Engineer: The target is a carrier domain of tyrocidine synthase 2 from Brevibacillus parabrevis. Its site is a mostly helical surface with adjoining loops, and the binder is an antibody Fv.

Target sequence: APTTELEQKLVAIWEQILGVSPIGIQDHFFTLGGHSLKAIQLISRIQKECQADVPLRVLFEQPTIQALAAYVEGGE

Starting Fv: VH: EVQLVQSGAEVKKPGSSVKVSCKASGGTFRDYVISWVRQAPGQGLEWMGVIIPILGKANYAQKFQGRVTITADESTSTAYMELSSLRSEDTAVYYCARGTENGFALLYWGQGTLVTVSS VL: NFMLTQPHSVSESPGKTVTISCTRSSGNIGSNEVQWYQQRPGSAPTTVIYEDNKRPSGVPDRFSGSIDSSSNSASLTISGLKTEDEADYYCQSFDYSVNYMVFGGGTKLTVL

Predicted starting complex, target first:
């Protein structure tokens, strides 16, 4: 379950892009139907809504909301 | 400093194919988002498709689906665009362009490759 | 899917300021990043604005980008016009509903 304001934002973004709900913070983007263009859309939405630049490789290597939130908050 | 260097101009007959290369330097090629954009003489810019090497997928504009193939070779840091069944209206300058780390903003452009299709 | 419409041409004197508009036909201009490209005659495009209002390294700060939700448009503003700014300018966005990169038709800037 999302526990931070950033995780809640990311859940909303993922639900809009993937067209599925509910989404858990440990669910895998690509398993939920994510693909190359949706991955780019996600990163663009994060830039616009969270003011954070997430390299595509971070999503590829760590494809969960929990991991993305940690990266955005701490540059992990 | 990212650079994209494309192969040289080509003259082709209708019905044939052309394959344009785009060699990238700087950064990590696997992380690139590389689009192909063409420009017919006196016309605007027209997107043909994209390849994202880390995801192993190419996506094509509907207009070119079935005629265009976009590939990437990570070992040489080179992307390719092949357009088949050429027509005279395919005469254009073909550009490769690399996006930002995070999207479809085209930050770096190749020099362009003129493809002339004439009988 | 949406289209991006630009004026065919604009002109202005050296030292002055010009604004080139880019109007989106449907949906919200702010929903997608807007880029601006400069293309001088005989040359490849170069990027002057990306992600609505960011400048790549080497692009002078007299180039700026903005979004106006009320007119559903983006604008490229060039202040302190120089003769070297004479070029074609294209706006661009990506339409995720049809997976297509949309370019405006281009605007020819003449510096008189």
């Amino acid at each position: 379950a999302p526990t931070t304001e950033l995780e809640q934002k990311l859940v909303a973004i993922w639900e809009q892009i993937l067209g599925v709900s509910p989404i858990g913070i440990q669910d895998h983007f690509f398993t939920l139907g994510g693909h190359s263009l949706k991955a780019i859309q996600l990163i663009s939405r994060i830039q616009k809504e969270c003011q954070a630049d997430v390299p595509l490789r971070v999503l590829f290597e760590q494809p969960t909301i929990q991991a993305l939130a940690a990266y955005v908050e701490g540059g992990e | 400093e990212v650079q994209l260097v494309q192969s040289g101009a080509e003259v082709k007959k209708p019905g044939s194919s052309v394959k344009v290369s785009c060699k990238a330097s700087g950064g990590t090629f696997r992380d690139y988002v590389i689009s192909w954009v063409r420009q017919a003489p006196g016309q605007g810019l027209e997107w043909m498709g994209v390849i994202i090497p880390i995801l192993g997928k190419a996506n094509y504009a509907q207009k070119f689906q079935g005629r265009v193939t976009i590939t990437a070779d990570e070992s040489t840091s080179t992307a390719y665009m092949e357009l088949s069944s050429l027509r005279s209206e395919d005469t254009a300058v073909y550009y490769c362009a690399r996006g930002t780390e995070n999207g479809f903003a085209l930050l770096y452009w190749g020099q362009g490759t003129l493809v002339t299709v004439s009988s | 899917n949406f289209m991006l419409t630009q004026p065919h041409s604009v002109s202005e004197s050296p030292g002055k300021t010009v604004t080139i508009s880019c109007t989106r036909s449907s949906g919200n201009i702010g929903s997608n990043e807007v880029q601006w490209y400069q293309q001088r005659p005989g040359s490849a495009p170069t990027t002057v604005i990306y992600e609505d209002n960011k400048r790549p390294s080497g692009v002078p700060d007299r180039f700026s980008g903005s979004i106006d939700s009320s007119s559903n448009s983006a604008s490229l503003t060039i202040s302190g016009l120089k003769t070297e700014d004479e070029a074609d300018y294209y706006c661009q966005s990506f339409d995720y509903s049809v997976n297509y990169m949309v370019f405006g038709g281009g605007t020819k800037l003449t510096v008189l």

How do they meet?

Analyst: All structures and outcomes here are computed predictions, not measurements. I mark antibody residues HC or LC, for heavy or light chain, and number each chain sequentially; unmarked residues are the target's. The HC loops cover hydrophobic residues including Leu37, Ile40 and Phe60, while the LC loops reach Gln41, Ser44, Gln47 and Lys48.

Engineer: The first round swaps HC Lys57 to Ser, in CDR-H2. What happens?

Analyst: It ranks higher and becomes the current lead. Both side chains only graze Ser36, so the contacts don't explain the gain.

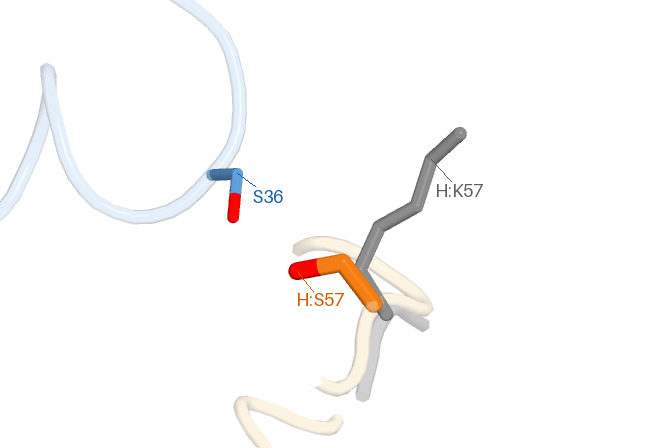
HC Lys57 to Ser beside Ser36, with the old side chain gray, the new one orange and target residues blue. Only one of the repeated predictions is pictured each time, with dashes for its possible hydrogen bonds; the description keeps to bonds found in a majority of the models.

Engineer: What about HC Asn102 to Asp, in CDR-H3?

Analyst: The swap is predicted to be neutral and isn't kept. A hydrogen bond to Asp53 gives way to two neighboring negative charges. New contacts elsewhere, including a backbone hydrogen bond between LC Asn32 and Lys48, may offset the repulsion.

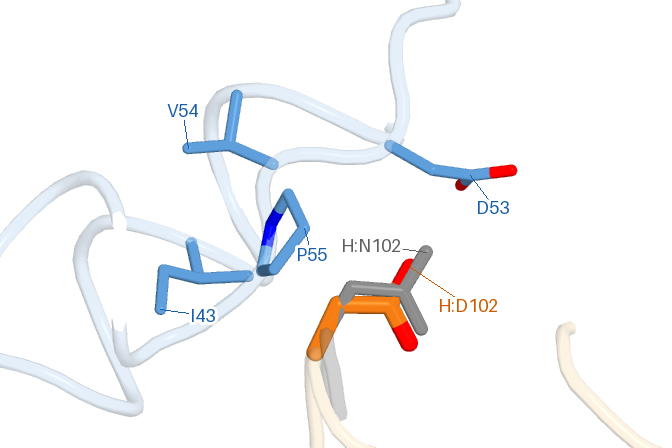
HC Asn102 to Asp, with Ile43, Asp53, Val54 and Pro55.

Engineer: And HC Asn102 to Arg?

Analyst: It ranks about level with the current lead, which stays. Arginine forms a salt bridge with Asp53 and rests against Ile43. Since neither charge shifts the ranking, this position seems permissive.

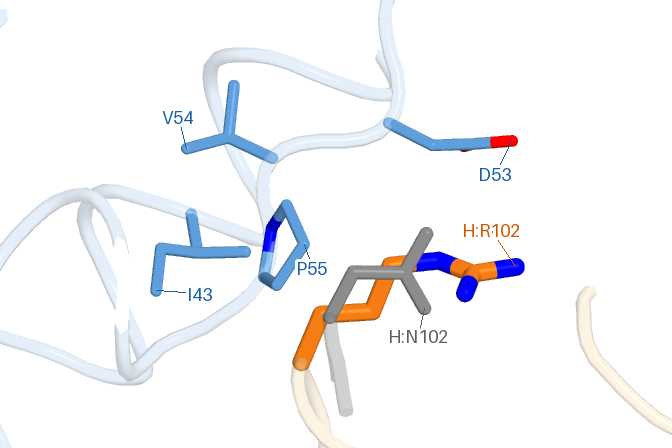
HC Asn102 to Arg near Ile43 and Asp53.

Engineer: Next door, how does HC Glu101 to Leu fare?

Analyst: It comes out far behind in the prediction. Glutamate lies against Pro55, and its backbone hydrogen-bonds to that of Leu56. Leucine instead contacts Ile40, Ile43 and Leu56, with a backbone bond to Ser44, while HC Ile54 loses Leu56, Arg57 and Phe60. Reaching that hydrophobic patch may shift the antibody at the expense of CDR-H2.

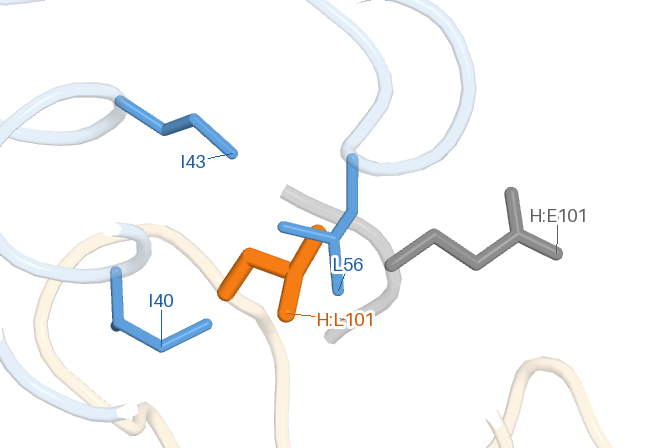
HC Glu101 to Leu among Ile40, Ile43 and Leu56, with the old binder overlaid on the new pose.

Engineer: In CDR-L1, what does LC Asn32 to Trp do?

Analyst: It ranks slightly lower. Asparagine only brushes Lys48, whereas tryptophan leans on Gln41 and Ser44 and makes a backbone hydrogen bond to Lys48. However, HC Asn102 loses Asp53 and HC Phe104 loses Leu37, so accommodating the ring may cost more than it adds.

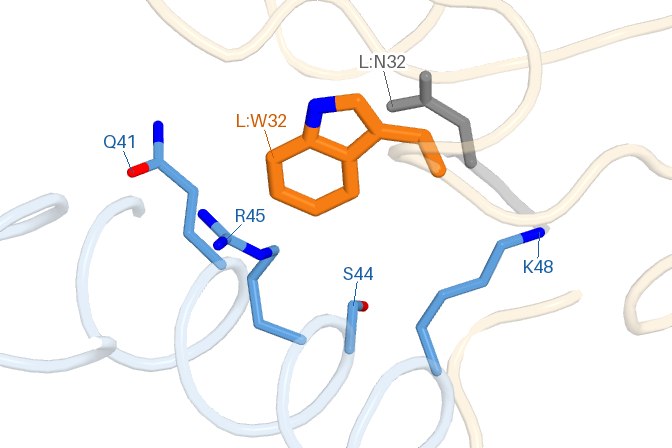
LC Asn32 to Trp, with Gln41, Ser44, Arg45 and Lys48.

Engineer: How about HC Glu101 to Trp?

Analyst: That is predicted to be tolerated, without displacing the current lead. The backbone bond to Leu56 goes, as does the bond from HC Asn102 to Asp53, but the ring spreads over Ile43, Gln47, Asp53, Val54 and Pro55. HC Ile54 keeps its contacts, which may be why tryptophan fares better than leucine.

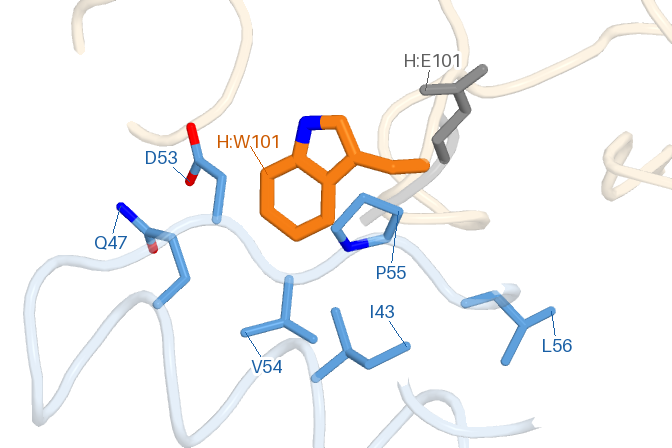
HC Glu101 to Trp, with Ile43, Gln47 and Asp53 through Leu56.

Engineer: What follows from HC Val33 to Ala, in CDR-H1?

Analyst: The ranking hardly moves, so valine stays. It skims Ile40 and Leu56, while alanine has no stable contact. HC Ile54 and HC Leu55 also shed some packing, apparently at little cost.

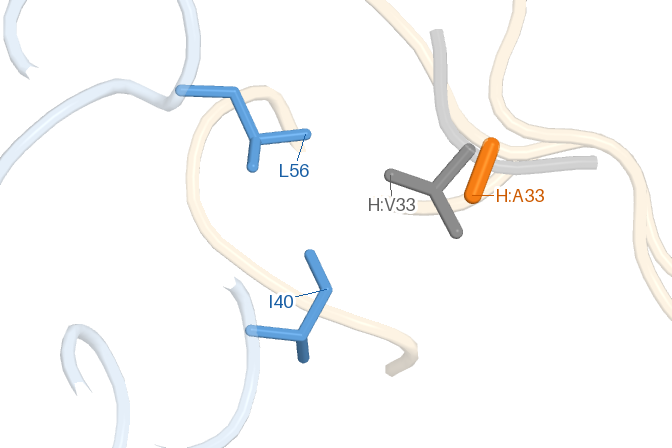
HC Val33 to Ala, with Ile40 and Leu56.

Engineer: And LC Glu33 to Tyr, in CDR-L1?

Analyst: It comes out even in the prediction and is set aside. Glutamate sits at the fringe of Ser44, Gln47 and Lys48; tyrosine hydrogen-bonds to Gln47 and presses against Lys48. CDR-H2 gives up contacts with Phe30 and Phe60, possibly cancelling the benefit.

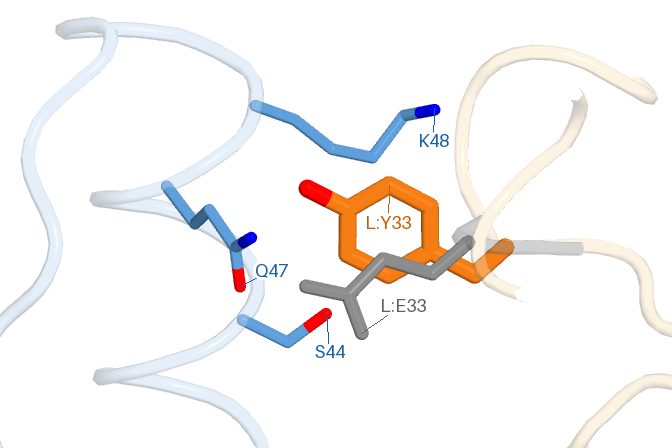
LC Glu33 to Tyr beside Ser44, Gln47 and Lys48.

Engineer: Where does HC Val33 to Leu land?

Analyst: About level with the current lead, which stands. The longer side chain reaches Ile40 properly, and HC Glu101 gains a salt bridge to Arg57. With alanine also neutral, modest size changes here seem unimportant.

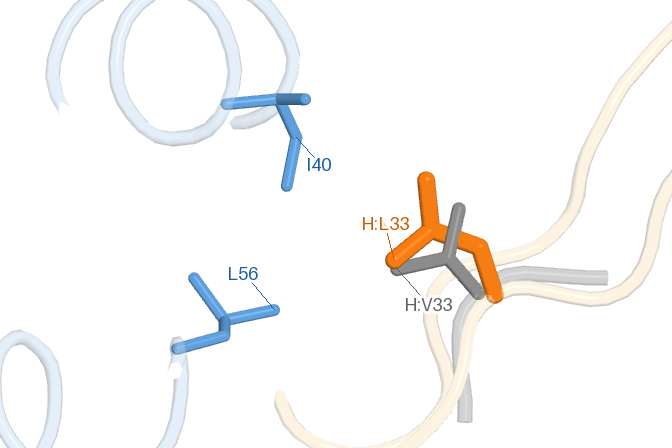
HC Val33 to Leu, with Ile40 and Leu56.

Engineer: What about LC Ser31 to Gly, in CDR-L1?

Analyst: It is predicted to be neutral and isn't carried forward. Either residue makes only glancing contact with Lys48, suggesting that the hydroxyl contributes little.

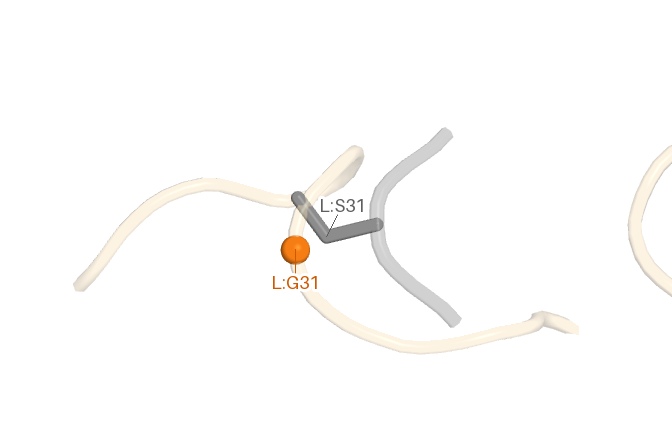
LC Ser31 to Gly, with no target residue near enough to draw.

Engineer: In CDR-L2, how does LC Asp52 to Ser do?

Analyst: This swap is predicted to be deleterious. Aspartate forms a salt bridge with Lys48, while the short, uncharged serine has no lasting target contact. HC Asn102 picks up Ser44 and Gln47, but that apparently cannot replace the charge pair.

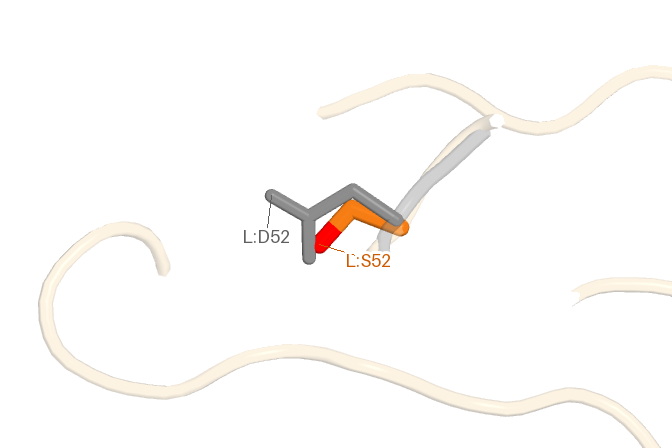
LC Asp52 to Ser, with the old binder overlaid on the new pose and no target residue near enough to draw.

Engineer: And HC Ser57 to Asn?

Analyst: It ranks lower, even though a faint contact with Ser36 becomes a hydrogen bond. HC Asn102 loses Asp53, and HC Arg30 approaches the similarly charged Arg57. Both changes also appear in neutral rounds, so the cause is unclear.

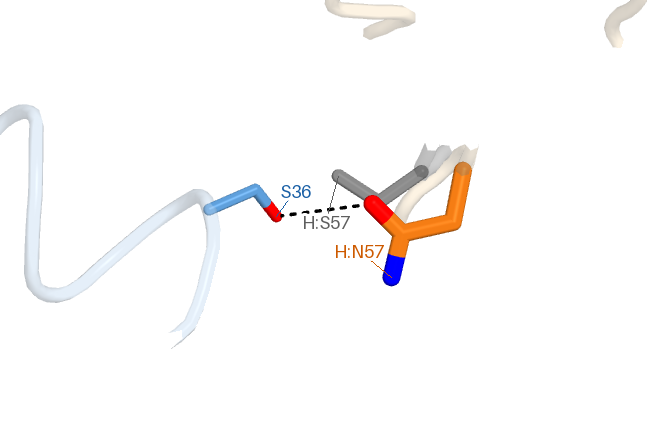
HC Ser57 to Asn beside Ser36.

Engineer: Also in CDR-H2, what does HC Asn59 to Trp give?

Analyst: It is predicted to be damaging. Tryptophan retains asparagine's hydrogen bond to Ser36 and packing against Leu37, and adds His35, while HC Asn102 loses its bond to Asp53. The bulk may suit this spot poorly, though the contacts don't establish that.

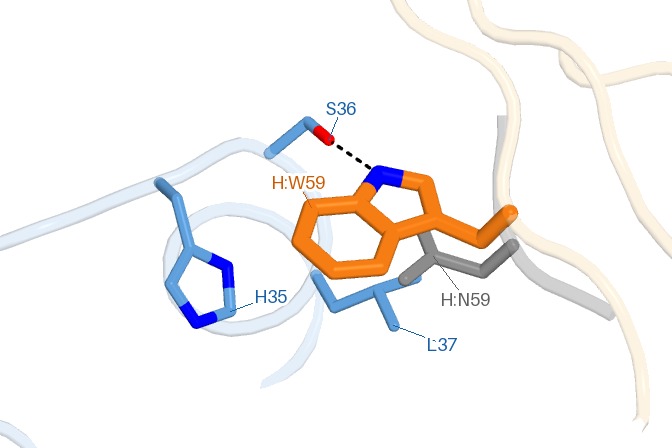
HC Asn59 to Trp, with His35, Ser36 and Leu37.

Engineer: How does HC Ser57 to Thr compare?

Analyst: It ranks about the same, so serine remains. Threonine sits more snugly against Ser36 and hydrogen-bonds to it. Serine and threonine both outrank lysine and asparagine, which suggests that a compact hydroxyl side chain matters more than the bond itself.

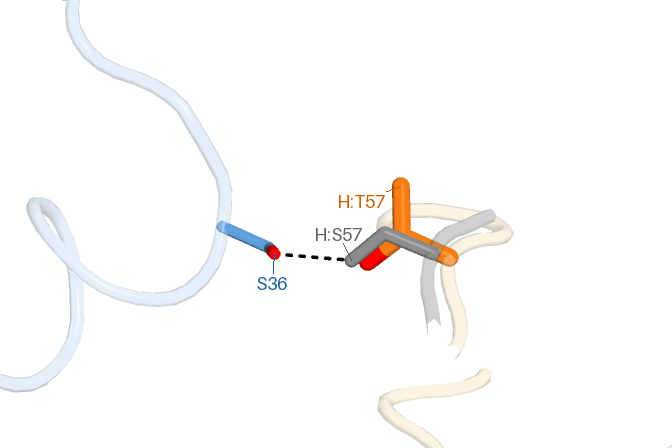
HC Ser57 to Thr beside Ser36.

Engineer: In CDR-L3, what about LC Tyr96 to Phe?

Analyst: It comes out ahead in the prediction and joins HC Ser57 in the current lead. The ring keeps Ile40 and Gln41 and adds Ser44, while LC Asn32 gains a backbone hydrogen bond to Lys48. Without a hydroxyl to accommodate, the ring may settle closer to the helix.

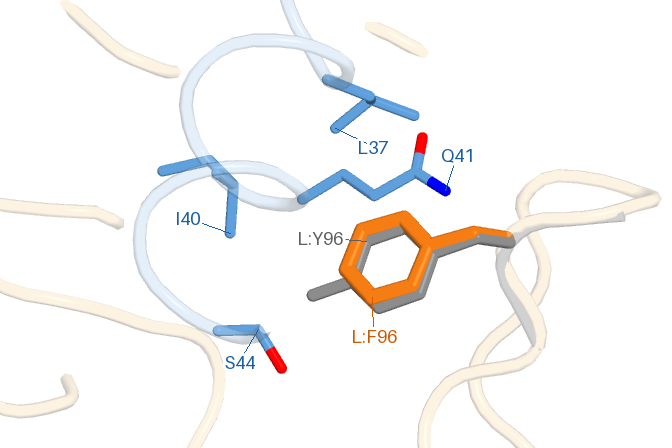
LC Tyr96 to Phe, with Leu37, Ile40, Gln41 and Ser44.

Engineer: And HC Ala58 to Thr, in CDR-H2?

Analyst: It is predicted to be tolerated, but isn't adopted. Neither residue consistently touches the target. HC Ile52 loses Ile40 and HC Asn59 loses its bond to Ser36, with no evident penalty.

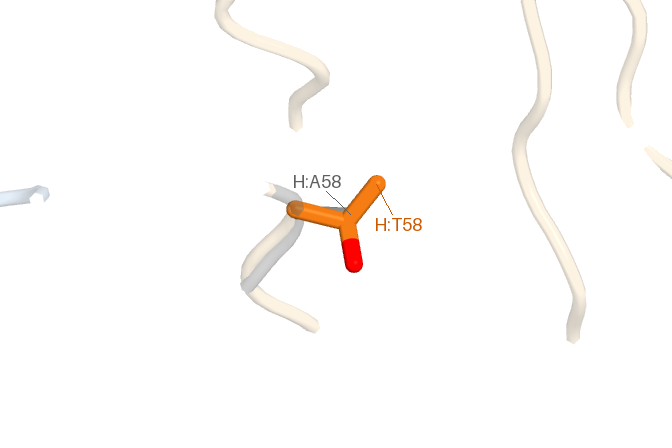
HC Ala58 to Thr, with no target residue near enough to draw.

Engineer: This round pairs HC Phe104 to Leu, in CDR-H3, with LC Glu33 to Gln. What is the result?

Analyst: The pair ranks slightly higher, and both swaps enter the current lead. Leucine keeps phenylalanine's contact with Ile40 but gives up Leu37. Where glutamate rests against Gln47, glutamine hydrogen-bonds to it and lies along Lys48. An amide can both donate and accept hydrogen bonds, which may help, but neither swap can be credited alone.

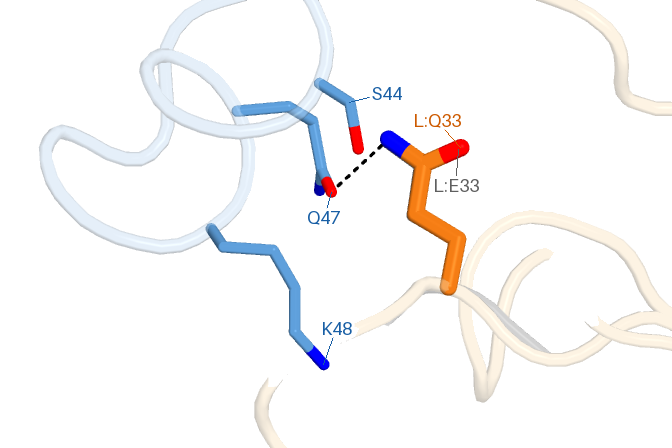
LC Glu33 to Gln beside Ser44, Gln47 and Lys48.

Engineer: What does HC Leu55 to Phe do, in CDR-H2?

Analyst: It comes out level in the prediction, so leucine stays. Both cover Phe30, Ser36 and Phe60, and the ring adds Ala39. Meanwhile HC Ile54 loses Leu56, and Arg57 switches its salt bridge from HC Asp31 to HC Glu101, so gains and losses may balance.

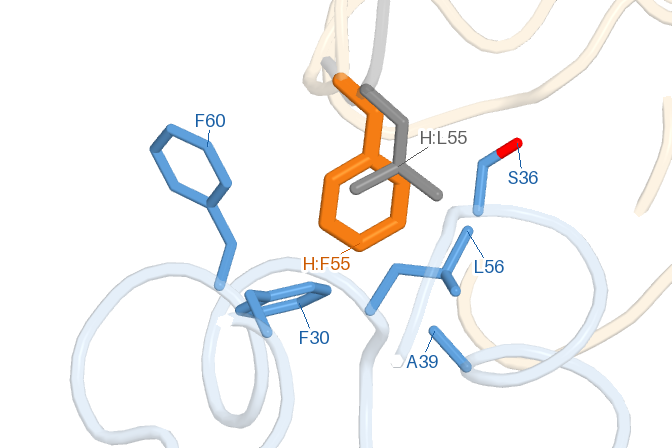
HC Leu55 to Phe among Phe30, Ser36, Ala39, Leu56 and Phe60.

Engineer: Which design ranks highest overall?

Analyst: The one combining HC Lys57 to Ser, HC Phe104 to Leu, LC Glu33 to Gln and LC Tyr96 to Phe. It ranks far higher than the start, with moderate confidence in its predicted interface.

Its sequence: VH: EVQLVQSGAEVKKPGSSVKVSCKASGGTFRDYVISWVRQAPGQGLEWMGVIIPILGSANYAQKFQGRVTITADESTSTAYMELSSLRSEDTAVYYCARGTENGLALLYWGQGTLVTVSS VL: NFMLTQPHSVSESPGKTVTISCTRSSGNIGSNQVQWYQQRPGSAPTTVIYEDNKRPSGVPDRFSGSIDSSSNSASLTISGLKTEDEADYYCQSFDFSVNYMVFGGGTKLTVL

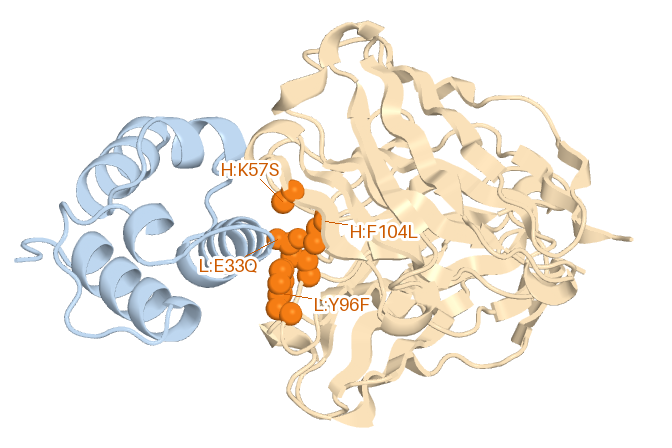
The whole final complex, with the target pale blue, the binder pale orange and side chains that differ from the start as orange spheres.

Engineer: So what does this target want from a binder?

Analyst: The predictions favor a hydrophobic center. HC Ile54 and HC Leu55 cover Phe30, Leu56 and Phe60; HC Ile52 and HC Leu104 meet Ile40; and LC Phe94 meets Leu37. At LC position 96, they prefer phenylalanine to tyrosine.

Around that center, they favor matched polar partners, most clearly the acidic LC Asp52 opposite Lys48. The top design also pairs HC Asp31 with Arg57, HC Asn59 with Ser36, LC Gln33 with Gln47, and the HC Glu101 backbone with Leu56. Serine or threonine suits HC position 57, while HC positions 33 and 102 accept the alternatives tried.

They disfavor leucine at HC position 101 most strongly, along with serine at LC position 52, lysine or asparagine at HC position 57, and tryptophan at HC position 59 or, mildly, LC position 32. Extra contacts alone often leave the ranking unchanged or lower, so judge each swap by what happens across the whole modelled interface.